Researcher: The target is an F-box domain-containing protein from Tulosesus angulatus, possibly just one domain of it. The site is mostly helical, with some strand and loop.

Target sequence: MSGHESPNIYHLLDSNVPPKPLEIPIVESRILDLVHRISELRKLEGELERHRAILSPVRRIPREVLGHIFTFLQPFEYGEKVRTAEGRKELVGLSLVCKLWHDTTLYTHELWTGLKIKPRHTIETLQPVEAWFSHTGSLRRRLQYDGWHLDDFDAFYRPPPLI

Starting minibinder, 64 residues: SRFPFIKRPGFPRRPLTGEELEEMEELYYDYLGYGLYDEEPDEDDVSYEEFMDYYYNYLNADYF

In silico complex, binder last:
């Protein structure tokens, strides 16, 4: 109330009146201040969330058990032992929760052993498939080709992994 | 989307290193299945910018 030391812009908040030239820098300074204060609030929200996570009972799960839990959360489709697009997306998402979970998914090699693909044109490189299967260690790999795209007859041949 | 994507607001965003950017982009291509399914992104797929936020969350969190 007693803060009358600078030009007042409050009339601009409750009207459709455009700002005068001398009011523009005051509004801009206010905007920058609000942006900064929002940034600080977001940092506090992150710190709060990190502290709440410390209390989570999930932290009591031994690393070896966590890997087994992941295999139940991310099952292969019944009878096919391969991941479809939805299963792939979920597994990648699981690997991005934190560094411990990232490492746990990568070292739970069985999560990565089955992949179902449906290329619509000639495969020009195997890098995406090789990158996915790089996580399988020495386990047998299963690649299911859901393709009857005729242009794939001349595509790169890759024998199915042993099951 | 679902349980695996956990938002963790408030992590400061520093520029990614070249190695981190390459890793993030490889993971995003794994997420989309680029080159494997030849499919348009689903309406429910996260965008590149949103995926980068999840990657920052992973980089900044050692534990759950």
């Amino acid at each position: 109330m007693s803060g009358h030391e600078s030009p007042n812009i409050y009339h601009l908040l409750d009207s459709n009146v455009p700002p005068k030239p001398l009011e523009i820098p005051i509004v801009e300074s206010r905007i920058l201040d609000l942006v900064h204060r929002i940034s600080e609030l977001r940092k506090l929200e992150g710190e709060l969330e990190r502290h709440r996570a410390i209390l989570s009972p999930v932290r009591r799960i031994p690393r070896e058990v966590l890997g087994h839990i992941f295999t139940f959360l991310q099952p292969f489709e019944y009878g096919e032992k391969v991941r479809t697009a939805e299963g792939r997306k979920e597994l990648v998402g699981l690997s991005l929760v934190c560094k411990l979970w990232h490492d746990t998914t990568l070292y739970t090699h069985e999560l990565w052993t089955g992949l179902k693909i449906k290329p619509r044109h000639t495969i020009e490189t195997l890098q995406p498939v090789e990158a996915w299967f790089s996580h399988t260690g020495s386990l047998r790999r299963r690649l299911q080709y859901d393709g009857w795209h005729l242009d794939d007859f001349d595509a790169f041949y890759r024998p199915p992994p042993l099951i | 989307s679902r349980f695996p994507f956990i938002k963790r607001p408030g992590f400061p965003r520093r520029p990614l290193t070249g190695e981190e950017l390459e890793e993030m982009e490889e993971l995003y291509y794994d997420y989309l299945g680029y080159g494997l399914y030849d499919e348009e992104p689903d309406e429910d797929d996260v965008s590149y910018e949103e995926f980068m936020d999840y990657y920052y969350n992973y980089l900044n969190a050692d534990y759950f």

Modeller: The structures are modelled, so every effect on binding is a prediction rather than a measurement. Replacements are in the binder, and the residues they touch are the target's. Each variant is compared with the reference, the best design so far.

Researcher: What does F5S+L59F do? Phe5, in a loop, rests on Gly93, and the backbone of Leu59, in helix 2, hydrogen-bonds to Lys99.

Modeller: Predicted affinity is much lower, and no reliable pose emerges. Glycine leaves a flat surface that a ring may cover better than serine, though either replacement could be responsible.

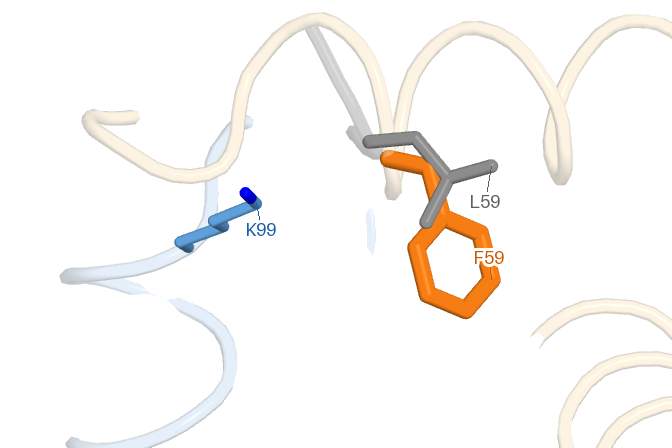
L59F by target Lys99, overlaid on the reference pose, with the old side chain gray, the new orange and the target blue. Each close-up shows one of several predicted models, with close polar atoms joined by dashes; the discussion ignores those that don't recur across predictions.

Researcher: And L32D+Y58F? Leu32, in helix 1, grazes Arg88, while Tyr58, in helix 2, lies against Leu96, Cys98, Lys99 and His102.

Modeller: It is far inferior by the score, with an uncertain placement. Losing the hydroxyl or putting a charge into helix 1 might explain that.

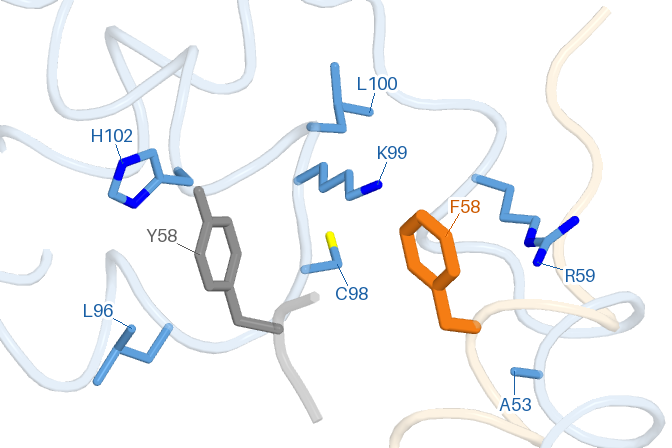
Y58F overlaid on the reference pose, near target Leu96, Cys98, Lys99 and His102.

Researcher: F5H+L36V changes the ring over Gly93 and the loop leucine touching Ile117, Pro128 and Val129.

Modeller: That is predicted to weaken binding greatly, leaving no dependable pose. Histidine is more polar and valine shorter, so both nonpolar contacts may suffer.

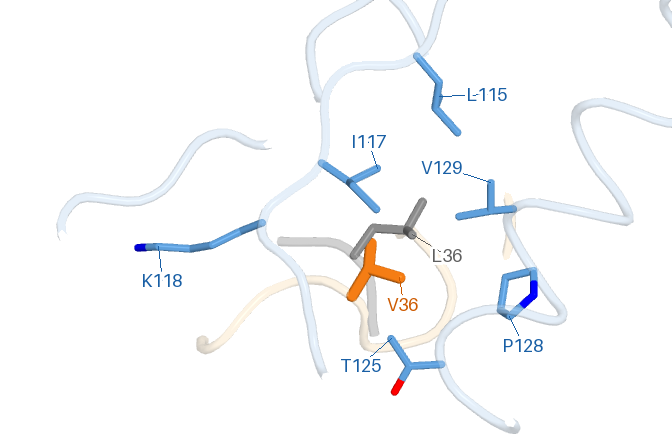
L36V near target Ile117, Pro128 and Val129.

Researcher: What about F11H+D38T? Both are in loops, with Phe11 against Arg50, and Asp38 touching Arg120 and hydrogen-bonding to His121.

Modeller: The pair is predicted to be very damaging, and the binder finds no convincing position. Removing a negative charge beside arginine is one possible cause.

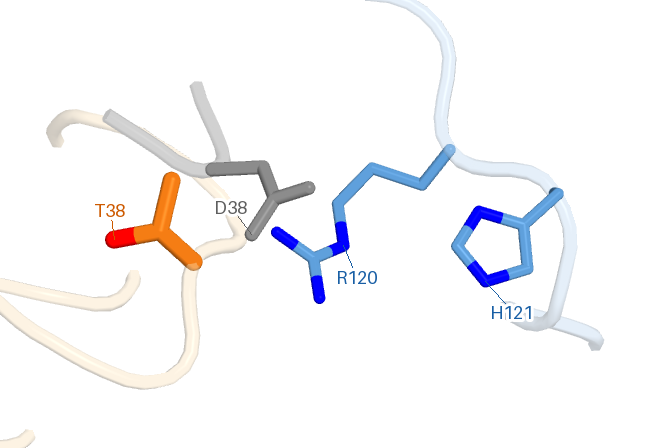
D38T beside target Arg120 and His121.

Researcher: L36M+Y37F alters Leu36, on the Pro128 patch, and its loop neighbour Tyr37, which touches Ile117 and hydrogen-bonds to Arg88.

Modeller: Predicted affinity is lower. The pose shifts and Met36 merely brushes Pro119. Phe37 settles against Arg88, Leu115, Ile117, Pro128 and Val129, with a backbone bond to Lys118, but binder Phe5 leaves Gly93. The local gain may not repay the losses.

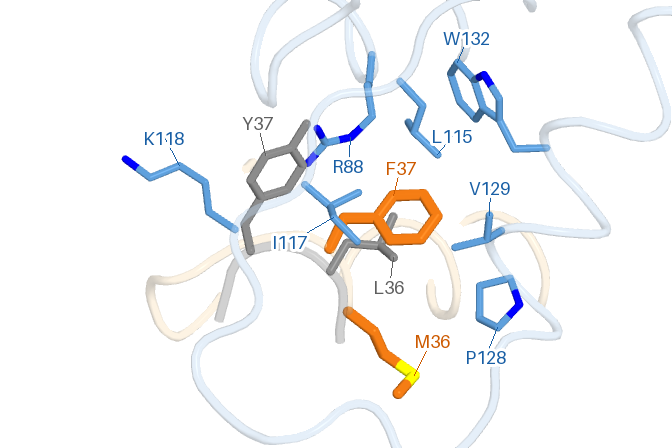
L36M+Y37F near target Arg88, Leu115, Ile117 and Pro128.

Researcher: How does Y29E+D30Y fare, in helix 1? Tyr29 has no lasting contact, while Asp30 touches Trp132 and bonds to Arg88 through its backbone.

Modeller: It is superior by the score and becomes the reference. Tyr30 keeps the backbone bond, nestles against Trp112, Ala131, Trp132 and His135, and hydrogen-bonds to His135 and the Ala131 backbone. Binder Glu23 and Tyr58 also gain bonds to His102. A ring probably suits this aromatic patch better than a carboxylate, although Glu29, still without a steady partner, could contribute indirectly.

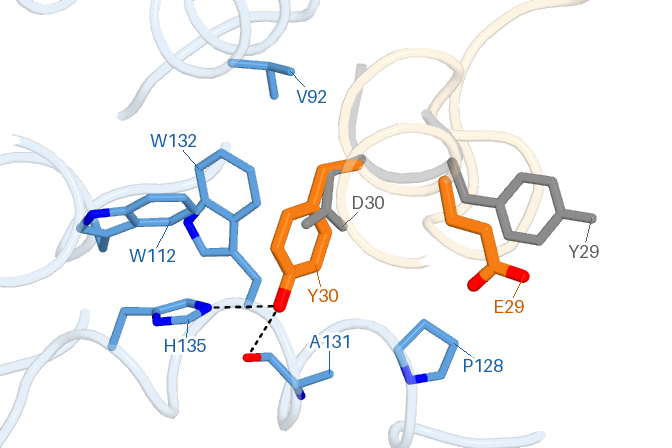
Y29E+D30Y, with target Trp112, Ala131, Trp132 and His135.

Researcher: In E40G+F51G, the loop residue Glu40 has no stable partner, and Phe51, in helix 2, sits on Val92 and Leu96.

Modeller: Predicted affinity falls sharply, with no trustworthy pose. Glycine removes the hydrophobic cover and tends to destabilize helices, so position 51 is the likelier cause.

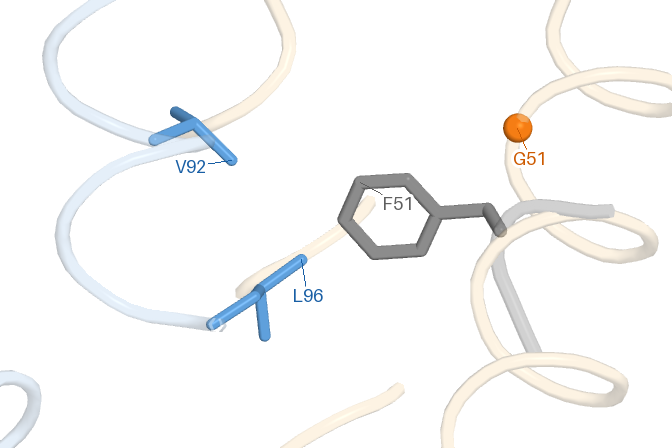
F51G overlaid on the reference pose, by target Val92 and Leu96.

Researcher: And Y31F+L59E? Tyr31, in helix 1, contacts Lys89 and Val92 and makes a backbone bond to Arg88. Leu59 makes its own to Lys99.

Modeller: This is predicted to be highly damaging, and the placement is unresolved. Both bonds could in principle survive these replacements, so the contacts don't explain it.

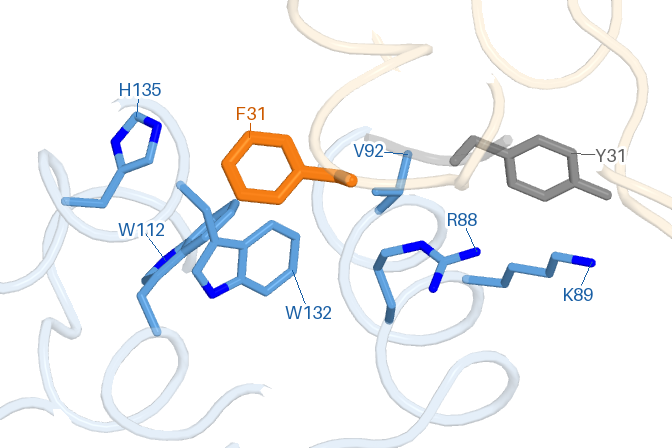
Y31F overlaid on the reference pose, near target Arg88, Lys89 and Val92.

Researcher: E39D+D62E exchanges acids in the loops. Glu39 forms a salt bridge with Lys118, and Asp62 forms one with Lys99 while bonding backbone to backbone with Leu100.

Modeller: It is predicted to strengthen binding, and both replacements enter the reference. Glu62 retains those interactions, while Asp39 gives up its bridge and only skims Arg120. Binder Leu36 now reaches Trp132, and binder Tyr30 and Tyr37 bond to the backbones of Trp132 and Glu124, respectively. The benefit may come from this reseating, but neither replacement can be singled out.

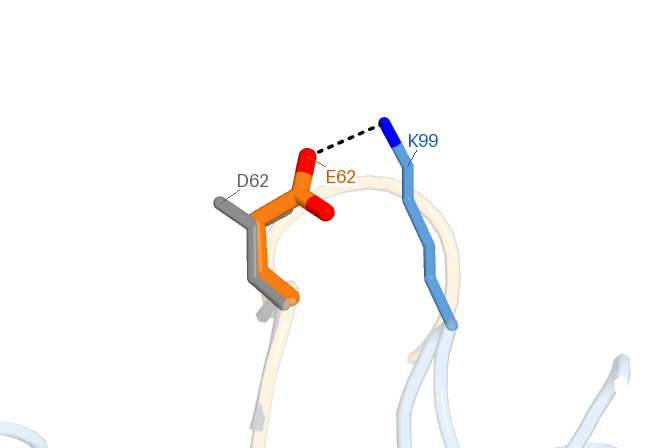
D62E beside target Lys99.

Researcher: What of Y37F+F64L? Tyr37 now touches Ile117, Pro119 and Ile123 and bonds to the backbones of Lys118, Glu124 and Thr125. Phe64, at the tail, covers Val58, Val97 and Trp101.

Modeller: The variant is far inferior by the score. Lacking a hydroxyl, Phe37 loses the Glu124 and Thr125 bonds and moves toward Arg88 and Leu115. Leu64 holds only Trp101, so it may be too small for that patch.

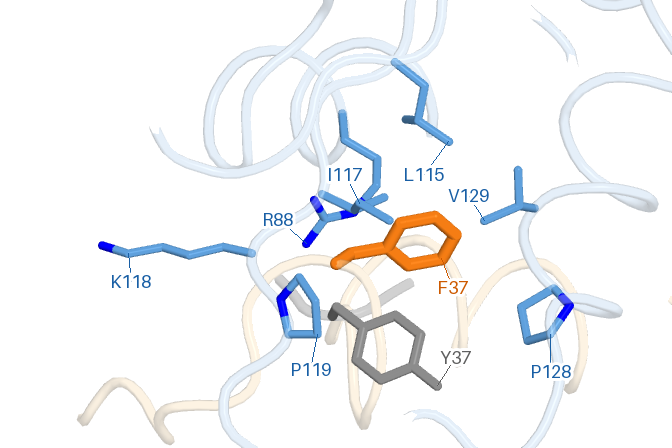
Y37F near target Arg88, Leu115, Ile117 and Lys118.

Researcher: R2K+L36V changes Arg2, a loop residue grazing Glu86 and Glu90, and Leu36, now on Pro128, Val129 and Trp132.

Modeller: Predicted affinity is lower. Lys2 has no steady contact, and Val36 touches Ile117 and Pro128 but misses Val129 and Trp132, perhaps for want of reach.

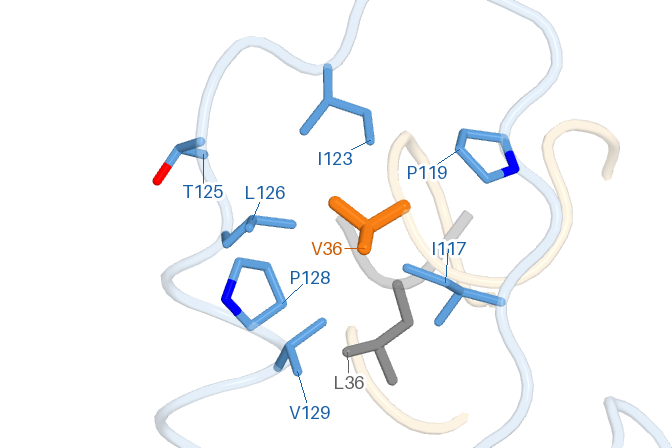
L36V near target Ile117, Pro128 and Val129.

Researcher: Y37F+Y56Q pairs the tyrosine bonded to Glu124 and Thr125 with Tyr56, in helix 2, which has no regular contact.

Modeller: It is predicted to weaken binding. Gln56 stays unengaged, while Phe37 lies on Arg88, Leu115, Ile117 and Pro128 without its hydrogen bonds. That points toward the missing hydroxyl, though Gln56 could affect the fold.

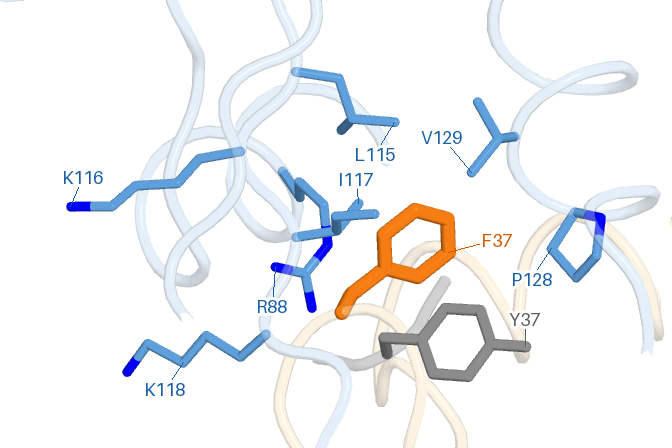
Y37F beside target Arg88, Leu115, Ile117 and Pro128.

Researcher: And P12E+Y37F, with the same tyrosine and a loop proline that has no consistent partner?

Modeller: This one is inferior by the score. Glu12 gains a salt bridge to Lys43, but Phe37 again lacks the Glu124 and Thr125 bonds, and binder Asp42 loses its bridge to Lys89. The new charge pair apparently cannot compensate.

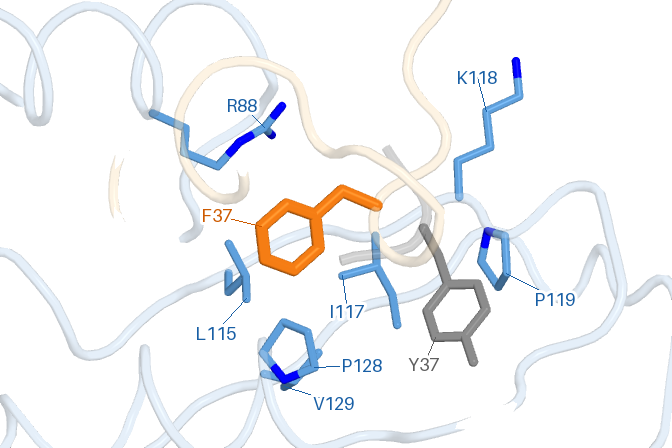
Y37F among target Arg88, Leu115, Ile117 and Val129.

Researcher: L36V+Y37F takes the leucine on Pro128, Val129 and Trp132 together with that tyrosine. What happens?

Modeller: The combination is predicted to be damaging. Val36 keeps Pro128 and Val129 but loses Trp132, and Phe37 packs without hydrogen bonds. The loop seems to need both reach and a polar anchor.

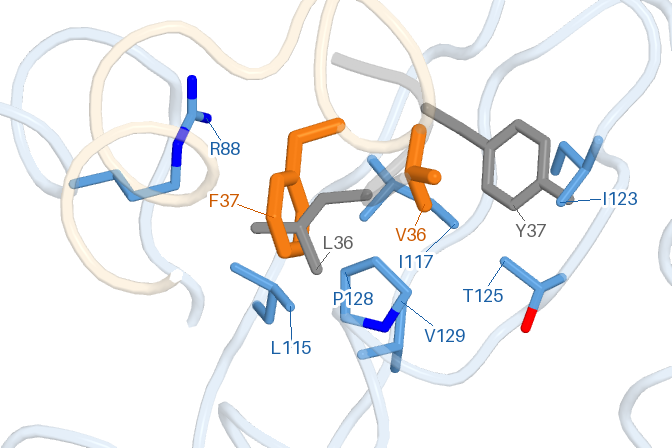
L36V+Y37F near target Arg88, Ile117, Pro128 and Val129.

Researcher: What about L36V+F64L, altering that leucine and the ring on Val58, Val97 and Trp101?

Modeller: Predicted affinity is far lower. Val36 only brushes Pro119 and Pro128, and Leu64 loses Val58. On this reference, both variants containing F64L fare worse than the others containing L36V or Y37F, which suggests the terminal ring matters.

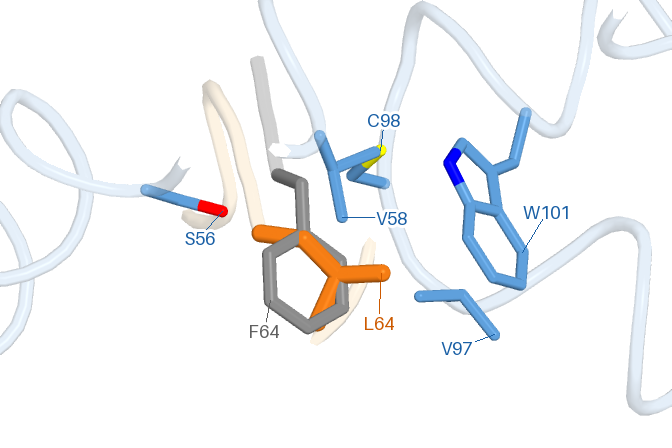
F64L by target Val58, Val97 and Trp101.

Researcher: P41T+D45T lies in the central loop, where Pro41 lightly touches Arg120 and Asp45 forms a salt bridge with Lys89.

Modeller: It is predicted to weaken binding severely, and no credible pose remains. Threonine supplies neither aspartate's charge nor proline's rigidity, and either loss could count.

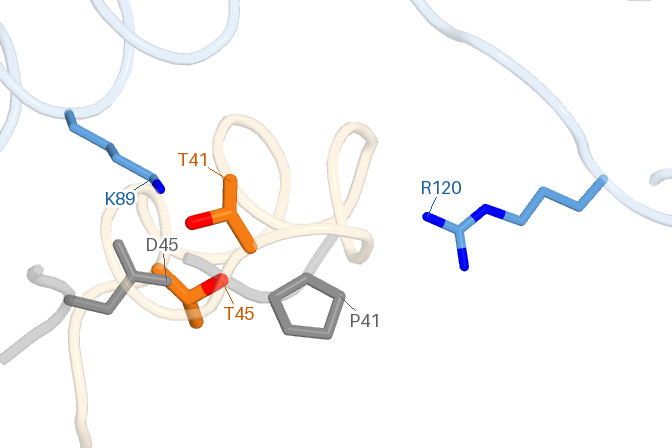
P41T+D45T overlaid on the reference pose, near target Lys89 and Arg120.

Researcher: And P4A+Y30E? Pro4, in a loop, rests on Glu90, Gly93 and Leu94. Tyr30 lies on Trp112 and Trp132, with bonds to Arg88 and Trp132.

Modeller: That is much inferior by the score. The pose moves, Ala4 has no stable contact, and Glu30 just grazes His102 and His135. As with Asp30, an acid seems ill suited to the tryptophans, though losing the proline may also matter.

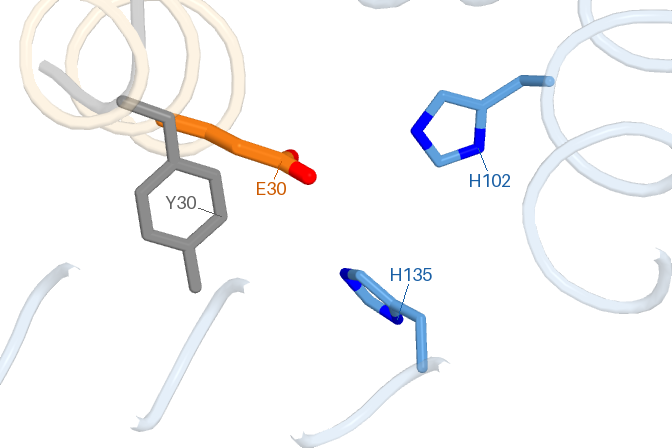
Y30E near target His102 and His135, with the old binder overlaid on the new pose.

Researcher: Which design is best overall?

Modeller: The one carrying Y29E+D30Y+E39D+D62E. It is far superior to the start by the score, with a confidently predicted interface.

Final sequence: SRFPFIKRPGFPRRPLTGEELEEMEELYEYYLGYGLYDDEPDEDDVSYEEFMDYYYNYLNAEYF

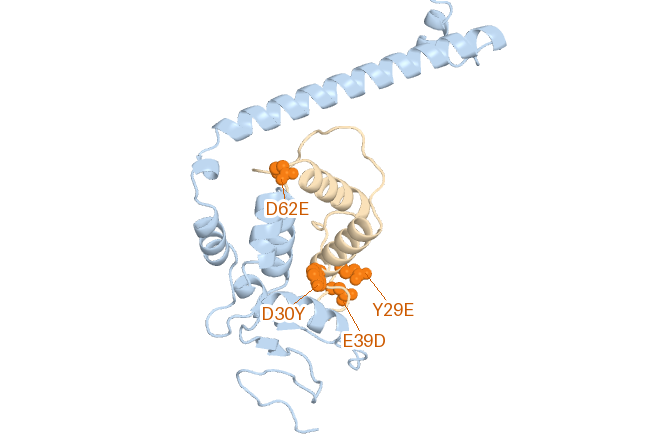
The final complex, with the target pale blue, the binder pale orange and the changed side chains as orange spheres.

Researcher: So what does this target want from a binder?

Modeller: The predictions favor large nonpolar side chains across several patches: binder Tyr30 on Trp112 and Trp132, Leu36 on Pro128, Val129 and Trp132, Phe51 on Val92 and Leu96, and Phe64 on Val58, Val97 and Trp101. Binder Pro4 and Phe5 cover the surface around Gly93, while Tyr31 and Tyr58 lie against Val92 and Leu96, respectively.

They also favor polar anchors: binder Tyr37 bonding to the Glu124 and Thr125 backbone, and acids facing basic target residues, with Asp38 at Arg88, Glu40 at Arg120, Asp42 and Asp45 at Lys89, and Glu62 at Lys99.

Since replacements come in pairs, individual roles remain inferences. Still, the predictions argue against shrinking the hydrophobic contacts, removing the hydroxyl from binder Tyr37, neutralizing the acid facing target Lys89, or putting an acid at binder position 30.